# Exploring a Minibinder for a Rubrerythrin Domain

The target is a rubrerythrin diiron-binding domain-containing protein from *Carboxydothermus*.

Target sequence: MNLDKLVEMLDKALKDEKEAELFYTEVLKATNDYLVREAFVEARHDEREHIVKISDLYRDLTGKSPVITGVLPEKVTNIKEAVQKAIKGEEAAIRDYLEIINYSTLEKVDRVIYEIRNDEIVHLEKFQALYHTL

Starting binder sequence: MSERERRSARVAFPLMSLVARRRRTGSSDVDAEIERALEILEREGDPEDRERARKLAELWEASR

Predicted structure:
Amino acid sequence: MNLDKLVEMLDKALKDEKEAELFYTEVLKATNDYLVREAFVEARHDEREHIVKISDLYRDLTGKSPVITGVLPEKVTNIKEAVQKAIKGEEAAIRDYLEIINYSTLEKVDRVIYEIRNDEIVHLEKFQALYHTL
Amino acid sequence: MSERERRSARVAFPLMSLVARRRRTGSSDVDAEIERALEILEREGDPEDRERARKLAELWEASR
């Protein structure tokens, strides 16, 4: 296991989590639909917690705080399309976190990332059920 | 948001979450709770809530 590679994977995960958090905020600005709002408030809260947890791993490995810059939210023009984008984003996150777990030989990293990945699976299933109601 | 809408929201999101869990796990342990939530939305929900309940019931039945 190459430590610099693992750190690079965590840095990418942080940027992806921040991008999701910003996108979910844009969805929340775009709708008053209570069911959509409840699903996205829950998911955004978890994404914020994920940023904290991955940042802690990053600091443990590097002695430095990560820098999360250059992330801009996606525009929201259609709520049903936004939910579909959220589904695709969660699917990608689930795959990317599995890659981190398979690459890492560090028990703490694997344990934390496994828990985060489980949250993303729950988000995916809830967004899929939500999409069916739209 | 009216009190009726607030009550419906308190049922609809847990229902969606339970159906999502049913689909993910394959376990029938939540089926009674899903059935009760569907009954509440049918009785107290506005037309939009009842349509959502119907759509969530379709997903639930497909997972059984």

Every structure and binding outcome here comes from computation, not from laboratory measurement.

## M16K

What happens when lysine replaces the binder's Met16? The variant ranks far worse, and the parent sequence stays. Met16, in the first helix, rests against the target's Leu35, Ala129 and Leu130, whereas the lysine variant cannot be docked with confidence. Burying a charge in this hydrophobic patch is probably costly.

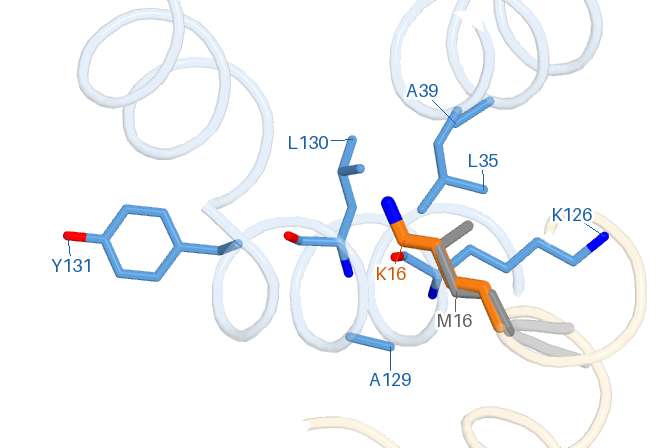
M16K laid onto the parent's pose, with the old side chain gray, the new one orange, and target residues including Leu35, Ala129 and Leu130 blue. Throughout, dashed lines are the polar contacts of just the one model drawn; the text goes by what most predictions agree on, which may be fewer bonds.

## D49E

Can the binder's Asp49 become glutamate? Predicted binding is sharply reduced, so aspartate remains. From the third helix, Asp49 hydrogen-bonds to the target's Tyr34; with glutamate, no reliable complex emerges. The extra methylene may misplace the carboxylate, though that is a tentative explanation for so large an effect.

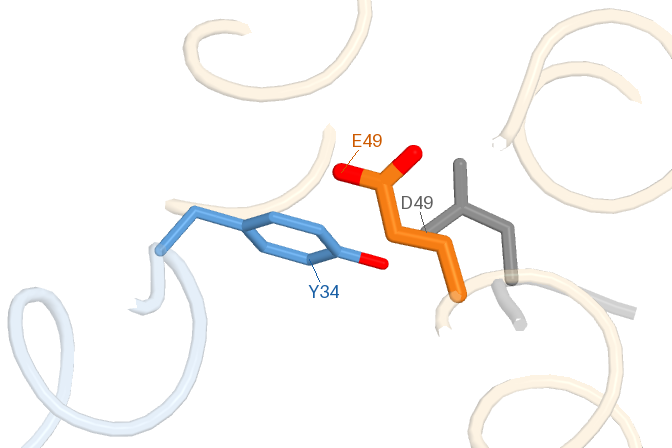
D49E beside the target's Tyr34.

## M16L

How does leucine do at binder position 16? It is predicted to improve binding, and M16L enters the parent sequence. Leucine keeps methionine's contacts with the target's Ala129 and Leu130, though not with Leu35. Hydrophobic but less flexible, it may settle into the patch at a smaller entropic cost.

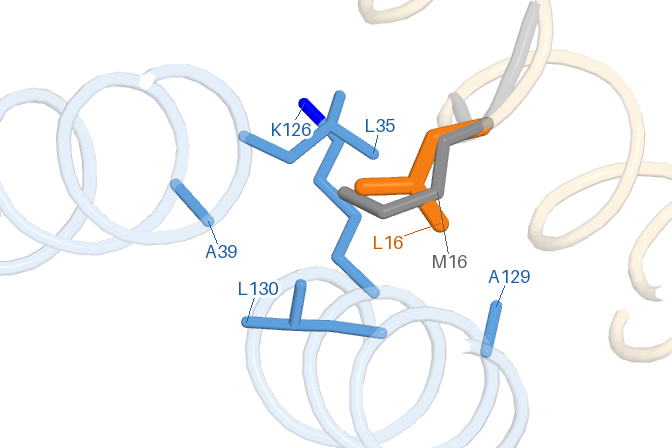
M16L among the target's Leu35, Ala129 and Leu130.

## A9G

Does the binder need the methyl group of Ala9? Glycine ranks much worse and is dropped. Ala9, in the first helix, leans on the target's Tyr34, which glycine only grazes. Despite gains elsewhere, the binder's Phe13 loses the target's Leu35, Ala39 and Glu42. Glycine may loosen the helix as well as removing a small hydrophobic contact.

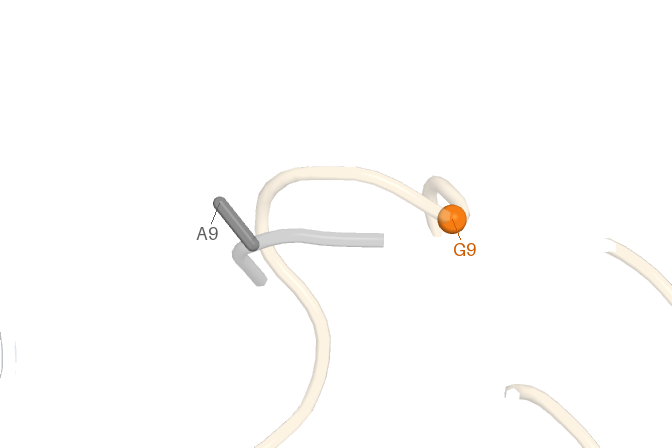
A9G, with the old binder laid onto the new pose and no target residue close enough to draw.

## L16V/K55R

What about valine at binder position 16 with arginine at 55? The pair is predicted to impair binding severely, and neither is kept. Valine reaches the target's Leu35 and Ala129 but loses Leu130. In the third helix, arginine retains lysine's backbone hydrogen bond to the target's His132 and its contact with Thr133, and adds a hydrogen bond to the Leu134 backbone, but no longer lies against His132. Valine may be too short, although this step cannot separate the two substitutions.

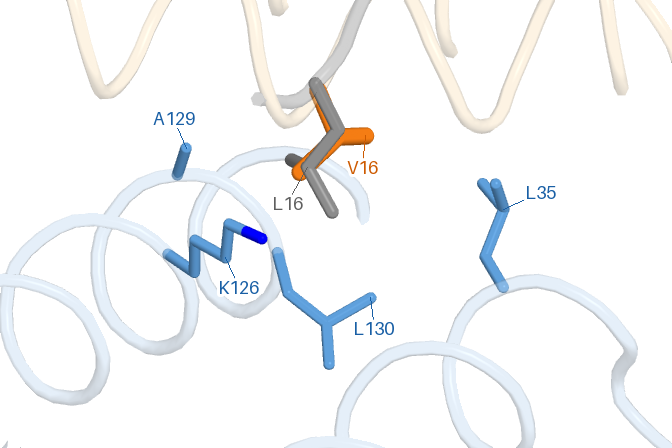
L16V near the target's Leu35, Ala129 and Leu130.

## M1E

Can glutamate stand in for the binder's Met1? The design ranks far worse, leaving the parent sequence as it is. Though it sits in a terminal loop, Met1 touches the target's Tyr34 in the parent, and the variant has no dependable docking arrangement. A carboxylate is probably a poor partner for the aromatic ring, especially near the target's acidic Asp33.

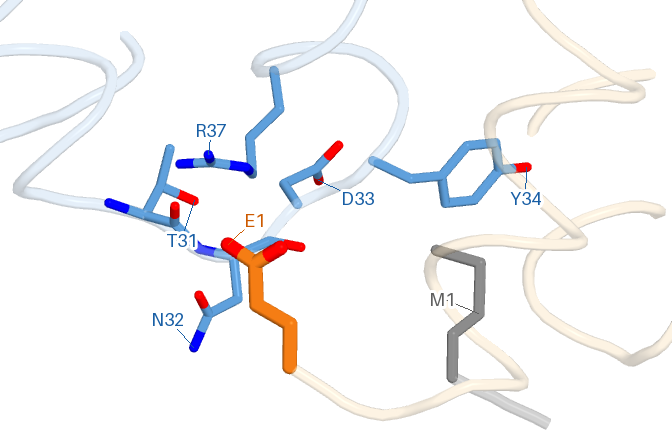
M1E laid onto the parent's pose, near the target's Asp33, Tyr34 and Arg37.

## A9M

How does methionine fare in place of the binder's Ala9? Predicted binding falls steeply, so alanine stays. Alanine fits against the target's Tyr34, while methionine finds no lasting contact with the target. The space may simply be too tight for a long side chain.

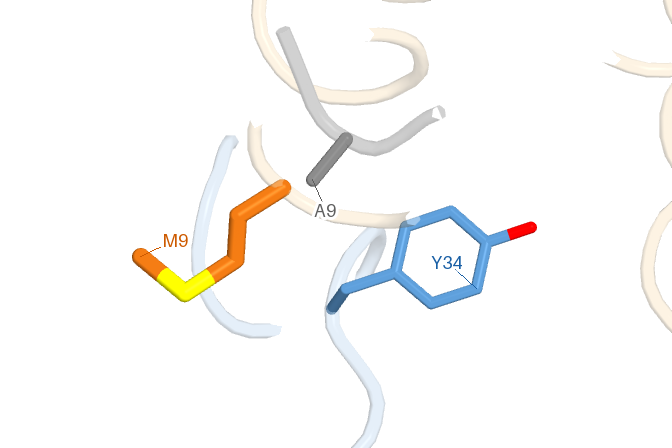
A9M beside the target's Tyr34.

## A20D

What does aspartate do at binder position 20? It ranks far below the parent and is discarded. Ala20, in the first helix, nestles against the target's Glu125 and Lys126, and the variant's placement is uncertain. A salt bridge to that lysine might seem possible, but crowding and repulsion from the glutamate could outweigh it.

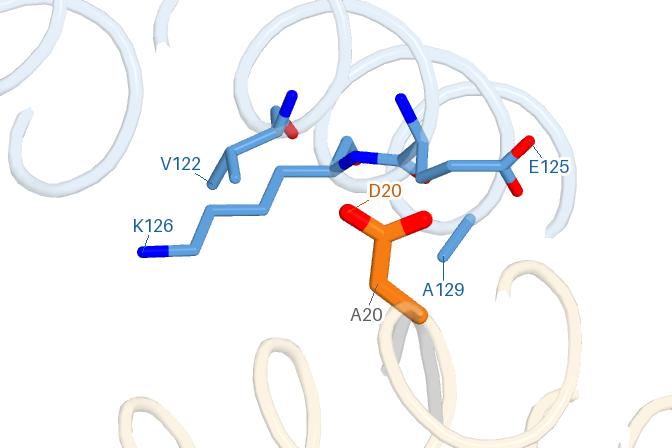
A20D laid onto the parent's pose, near the target's Val122, Glu125, Lys126 and Ala129.

## L59A

Can the binder's Leu59 be trimmed to alanine? This is predicted to impair binding greatly, so leucine is retained. Leu59, in the third helix, covers the target's Ala129 and His132; without it, no trustworthy binding mode appears. A methyl group likely cannot span that surface.

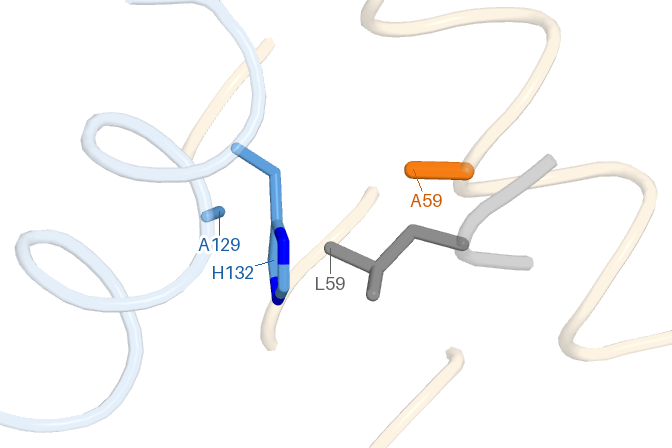
L59A with the target's Ala129 and His132.

## A9V

Does valine suit binder position 9? It ranks worse, though less drastically than glycine or methionine, and is not adopted. Valine preserves alanine's contact with the target's Tyr34, and the binder's Leu56 gains the target's Ala129. However, the binder's Phe13 again loses the target's Leu35, Ala39 and Glu42. Alanine seems to offer the best combination of small size and helix preference.

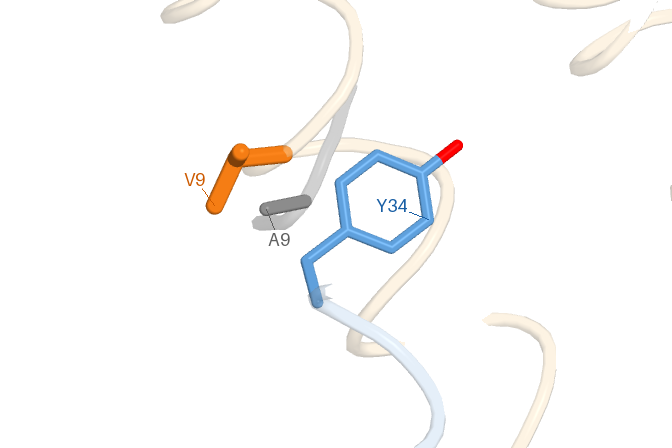
A9V beside the target's Tyr34.

## E58N

What follows from changing the binder's Glu58 to asparagine? Predicted binding is much reduced, and glutamate stays. In the current parent, this third-helix residue only brushes the target's His132, and asparagine makes no consistent contact. The binder's Phe13 also loses the target's Leu35, Ala39 and Glu42. The faint local contact hardly explains the drop; asparagine's weaker helix preference may contribute.

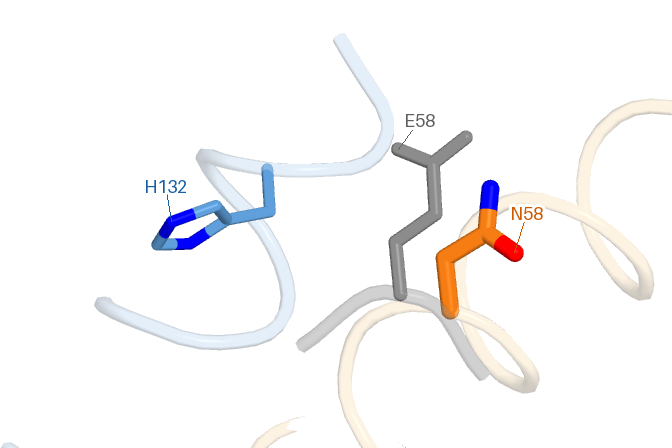
E58N near the target's His132.

## A12L

Is there room for leucine at binder position 12? The substitution ranks better and joins M16L in the parent sequence. Ala12, in the first helix, touches the target's Tyr34, whereas leucine reaches Leu35. The binder's Leu56 also picks up the target's Ala129. The larger side chain plausibly extends the hydrophobic center of the interface.

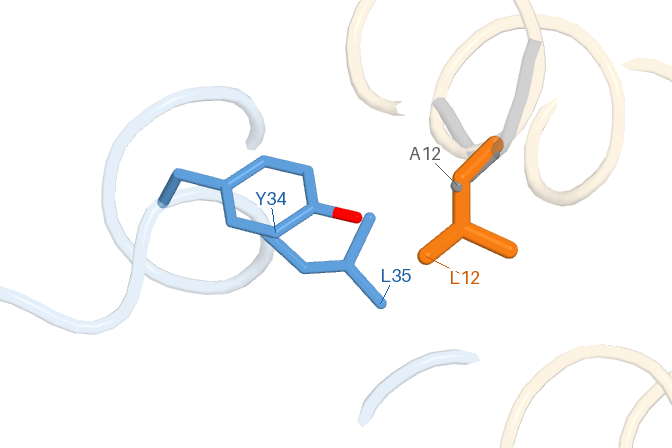
A12L with the target's Tyr34 and Leu35.

## R52H

Can histidine take over from the binder's Arg52? It ranks much worse, so arginine remains. From the third helix, Arg52 forms a salt bridge with the target's Asp33 and lies along Leu35 and Thr133. Histidine keeps only Leu35, and the binder's Ala9, Lys55 and Leu56 lose contacts too. Shorter and mostly uncharged, histidine probably supplies neither the reach nor the charge this site favors.

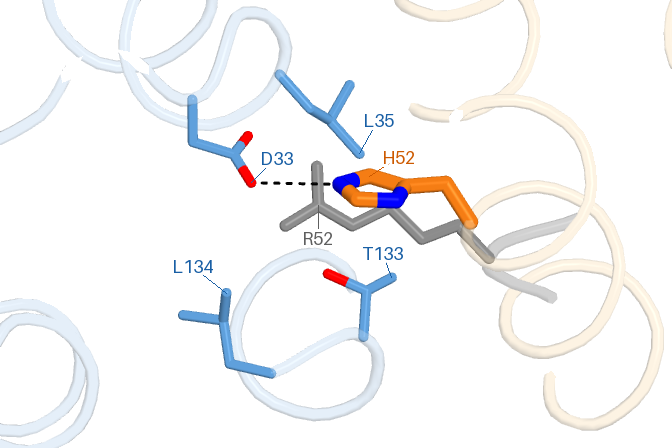
R52H among the target's Asp33, Leu35, Thr133 and Leu134.

## R24P/D49N

How do proline at binder position 24 and asparagine at 49 work together? Predicted binding is heavily reduced, and both are left behind. Arg24, in the first helix, stretches across the target's Ile121, Val122 and Glu125. Proline holds none of these, and the binder's Arg23 loses its salt bridge to the target's Glu125. Asp49 has no stable target contact in this parent, and asparagine merely skims the target's Tyr34. Helix disruption by proline is a likely cause, but neither substitution is tested alone.

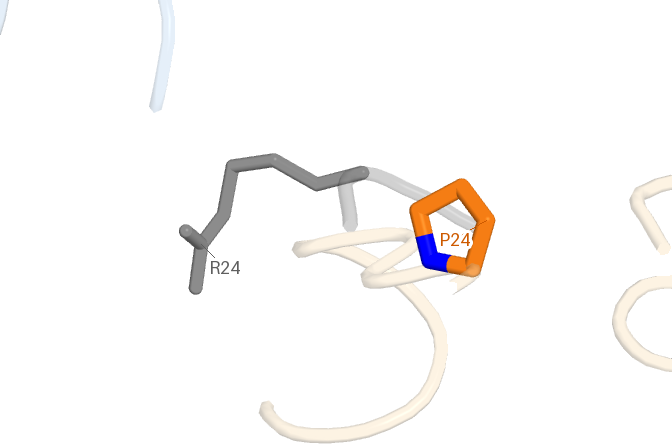
R24P, with the old binder laid onto the new pose and no target residue close enough to draw.

## L59V

Can valine fill the role of the binder's Leu59? It is predicted to impair binding, so the parent sequence stands. Valine keeps the target's His132 but loses Ala129, while the binder's Leu16 slips away from the target's Lys126. Taken with L59A, this suggests that leucine's length matters.

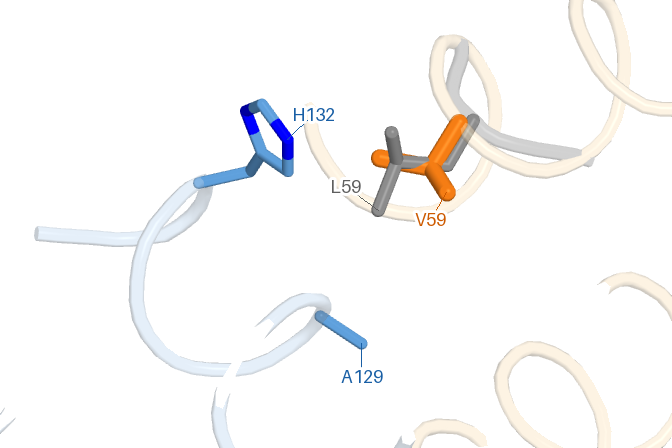
L59V with the target's Ala129 and His132.

## R10E/I40E

What comes of placing glutamate at binder positions 10 and 40? Predicted binding is improved, and both substitutions are carried forward. Neither position, in the first and second helices respectively, holds a persistent target contact before or after. The binder's Glu5 newly meets the target's Tyr34, but contacts do not clearly explain the gain. Altered charge or helix positioning could contribute, and neither substitution can be credited alone.

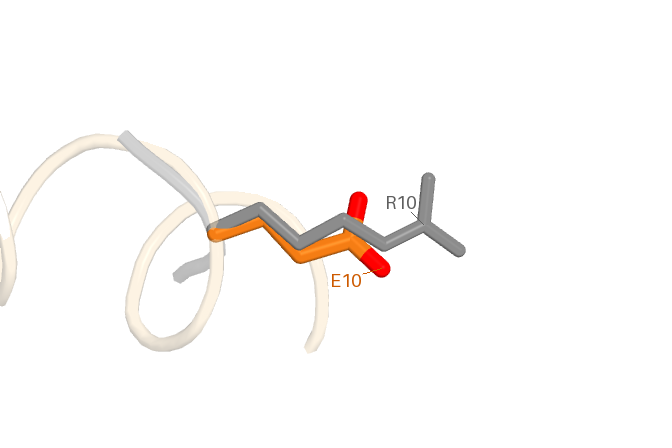
R10E, with no target residue close enough to draw.

## S17N/D49N

How does the binder respond to asparagine at both 17 and 49? The pair ranks worse and is not kept. In the first helix, Asn17 preserves serine's hydrogen bond to the target's Lys126 and also rests against that residue. Position 49 stays without a regular partner. Meanwhile, the binder's Glu5 loses the target's Tyr34, and the binder's Phe13 loses the target's Glu42. Either substitution could be responsible for these shifts.

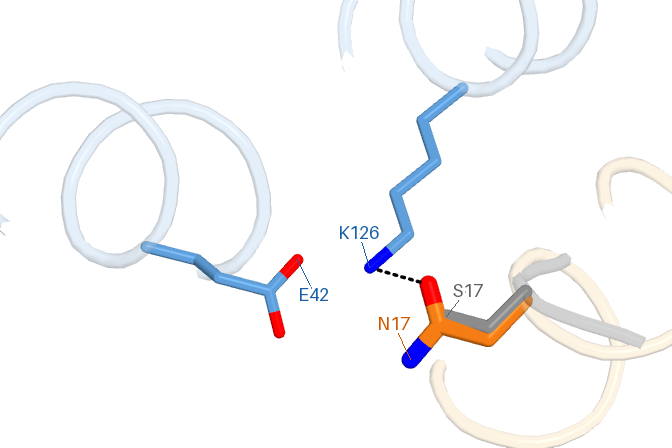
S17N near the target's Glu42 and Lys126.

## What this target wants from a binder

The best design carries R10E/A12L/M16L/I40E. It ranks far better than the start, and its interface is predicted with confidence.

Final binder sequence: MSERERRSAEVLFPLLSLVARRRRTGSSDVDAEIERALEELEREGDPEDRERARKLAELWEASR

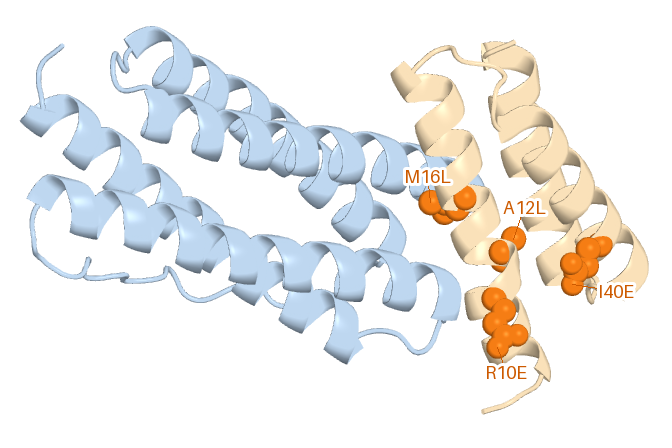
The final complex, with the target pale blue, the binder pale orange, and side chains that differ from the start as orange spheres.

The predictions favor a hydrophobic center built from the binder's first and third helices. The binder's Leu12, Phe13 and Leu16 surround the target's Leu35, with Leu16 extending to Ala129 and Leu130. Leucine at binder position 59 spans the target's Ala129 and His132, and the binder's Leu56 supports it nearby. Binder positions 9 and 20 do best with alanine among the residues tried.

Around that center, the models favor well-placed polar side chains. The binder's Arg52 pairs with the target's Asp33, and its Arg23 and Arg24 meet the target's Glu125. The binder's Ser17 and Glu58 hydrogen-bond to the target's Lys126 and His132, respectively. Glutamates at binder positions 10 and 40 help as a pair, apparently indirectly.

The predictions argue against lysine at binder position 16, acidic residues at 1 or 20, glutamate at 49, and shorter side chains at 52, 58 or 59. They also suggest caution with glycine or proline in the contact helices, and with any substitution that pulls the binder's Phe13 away from the target.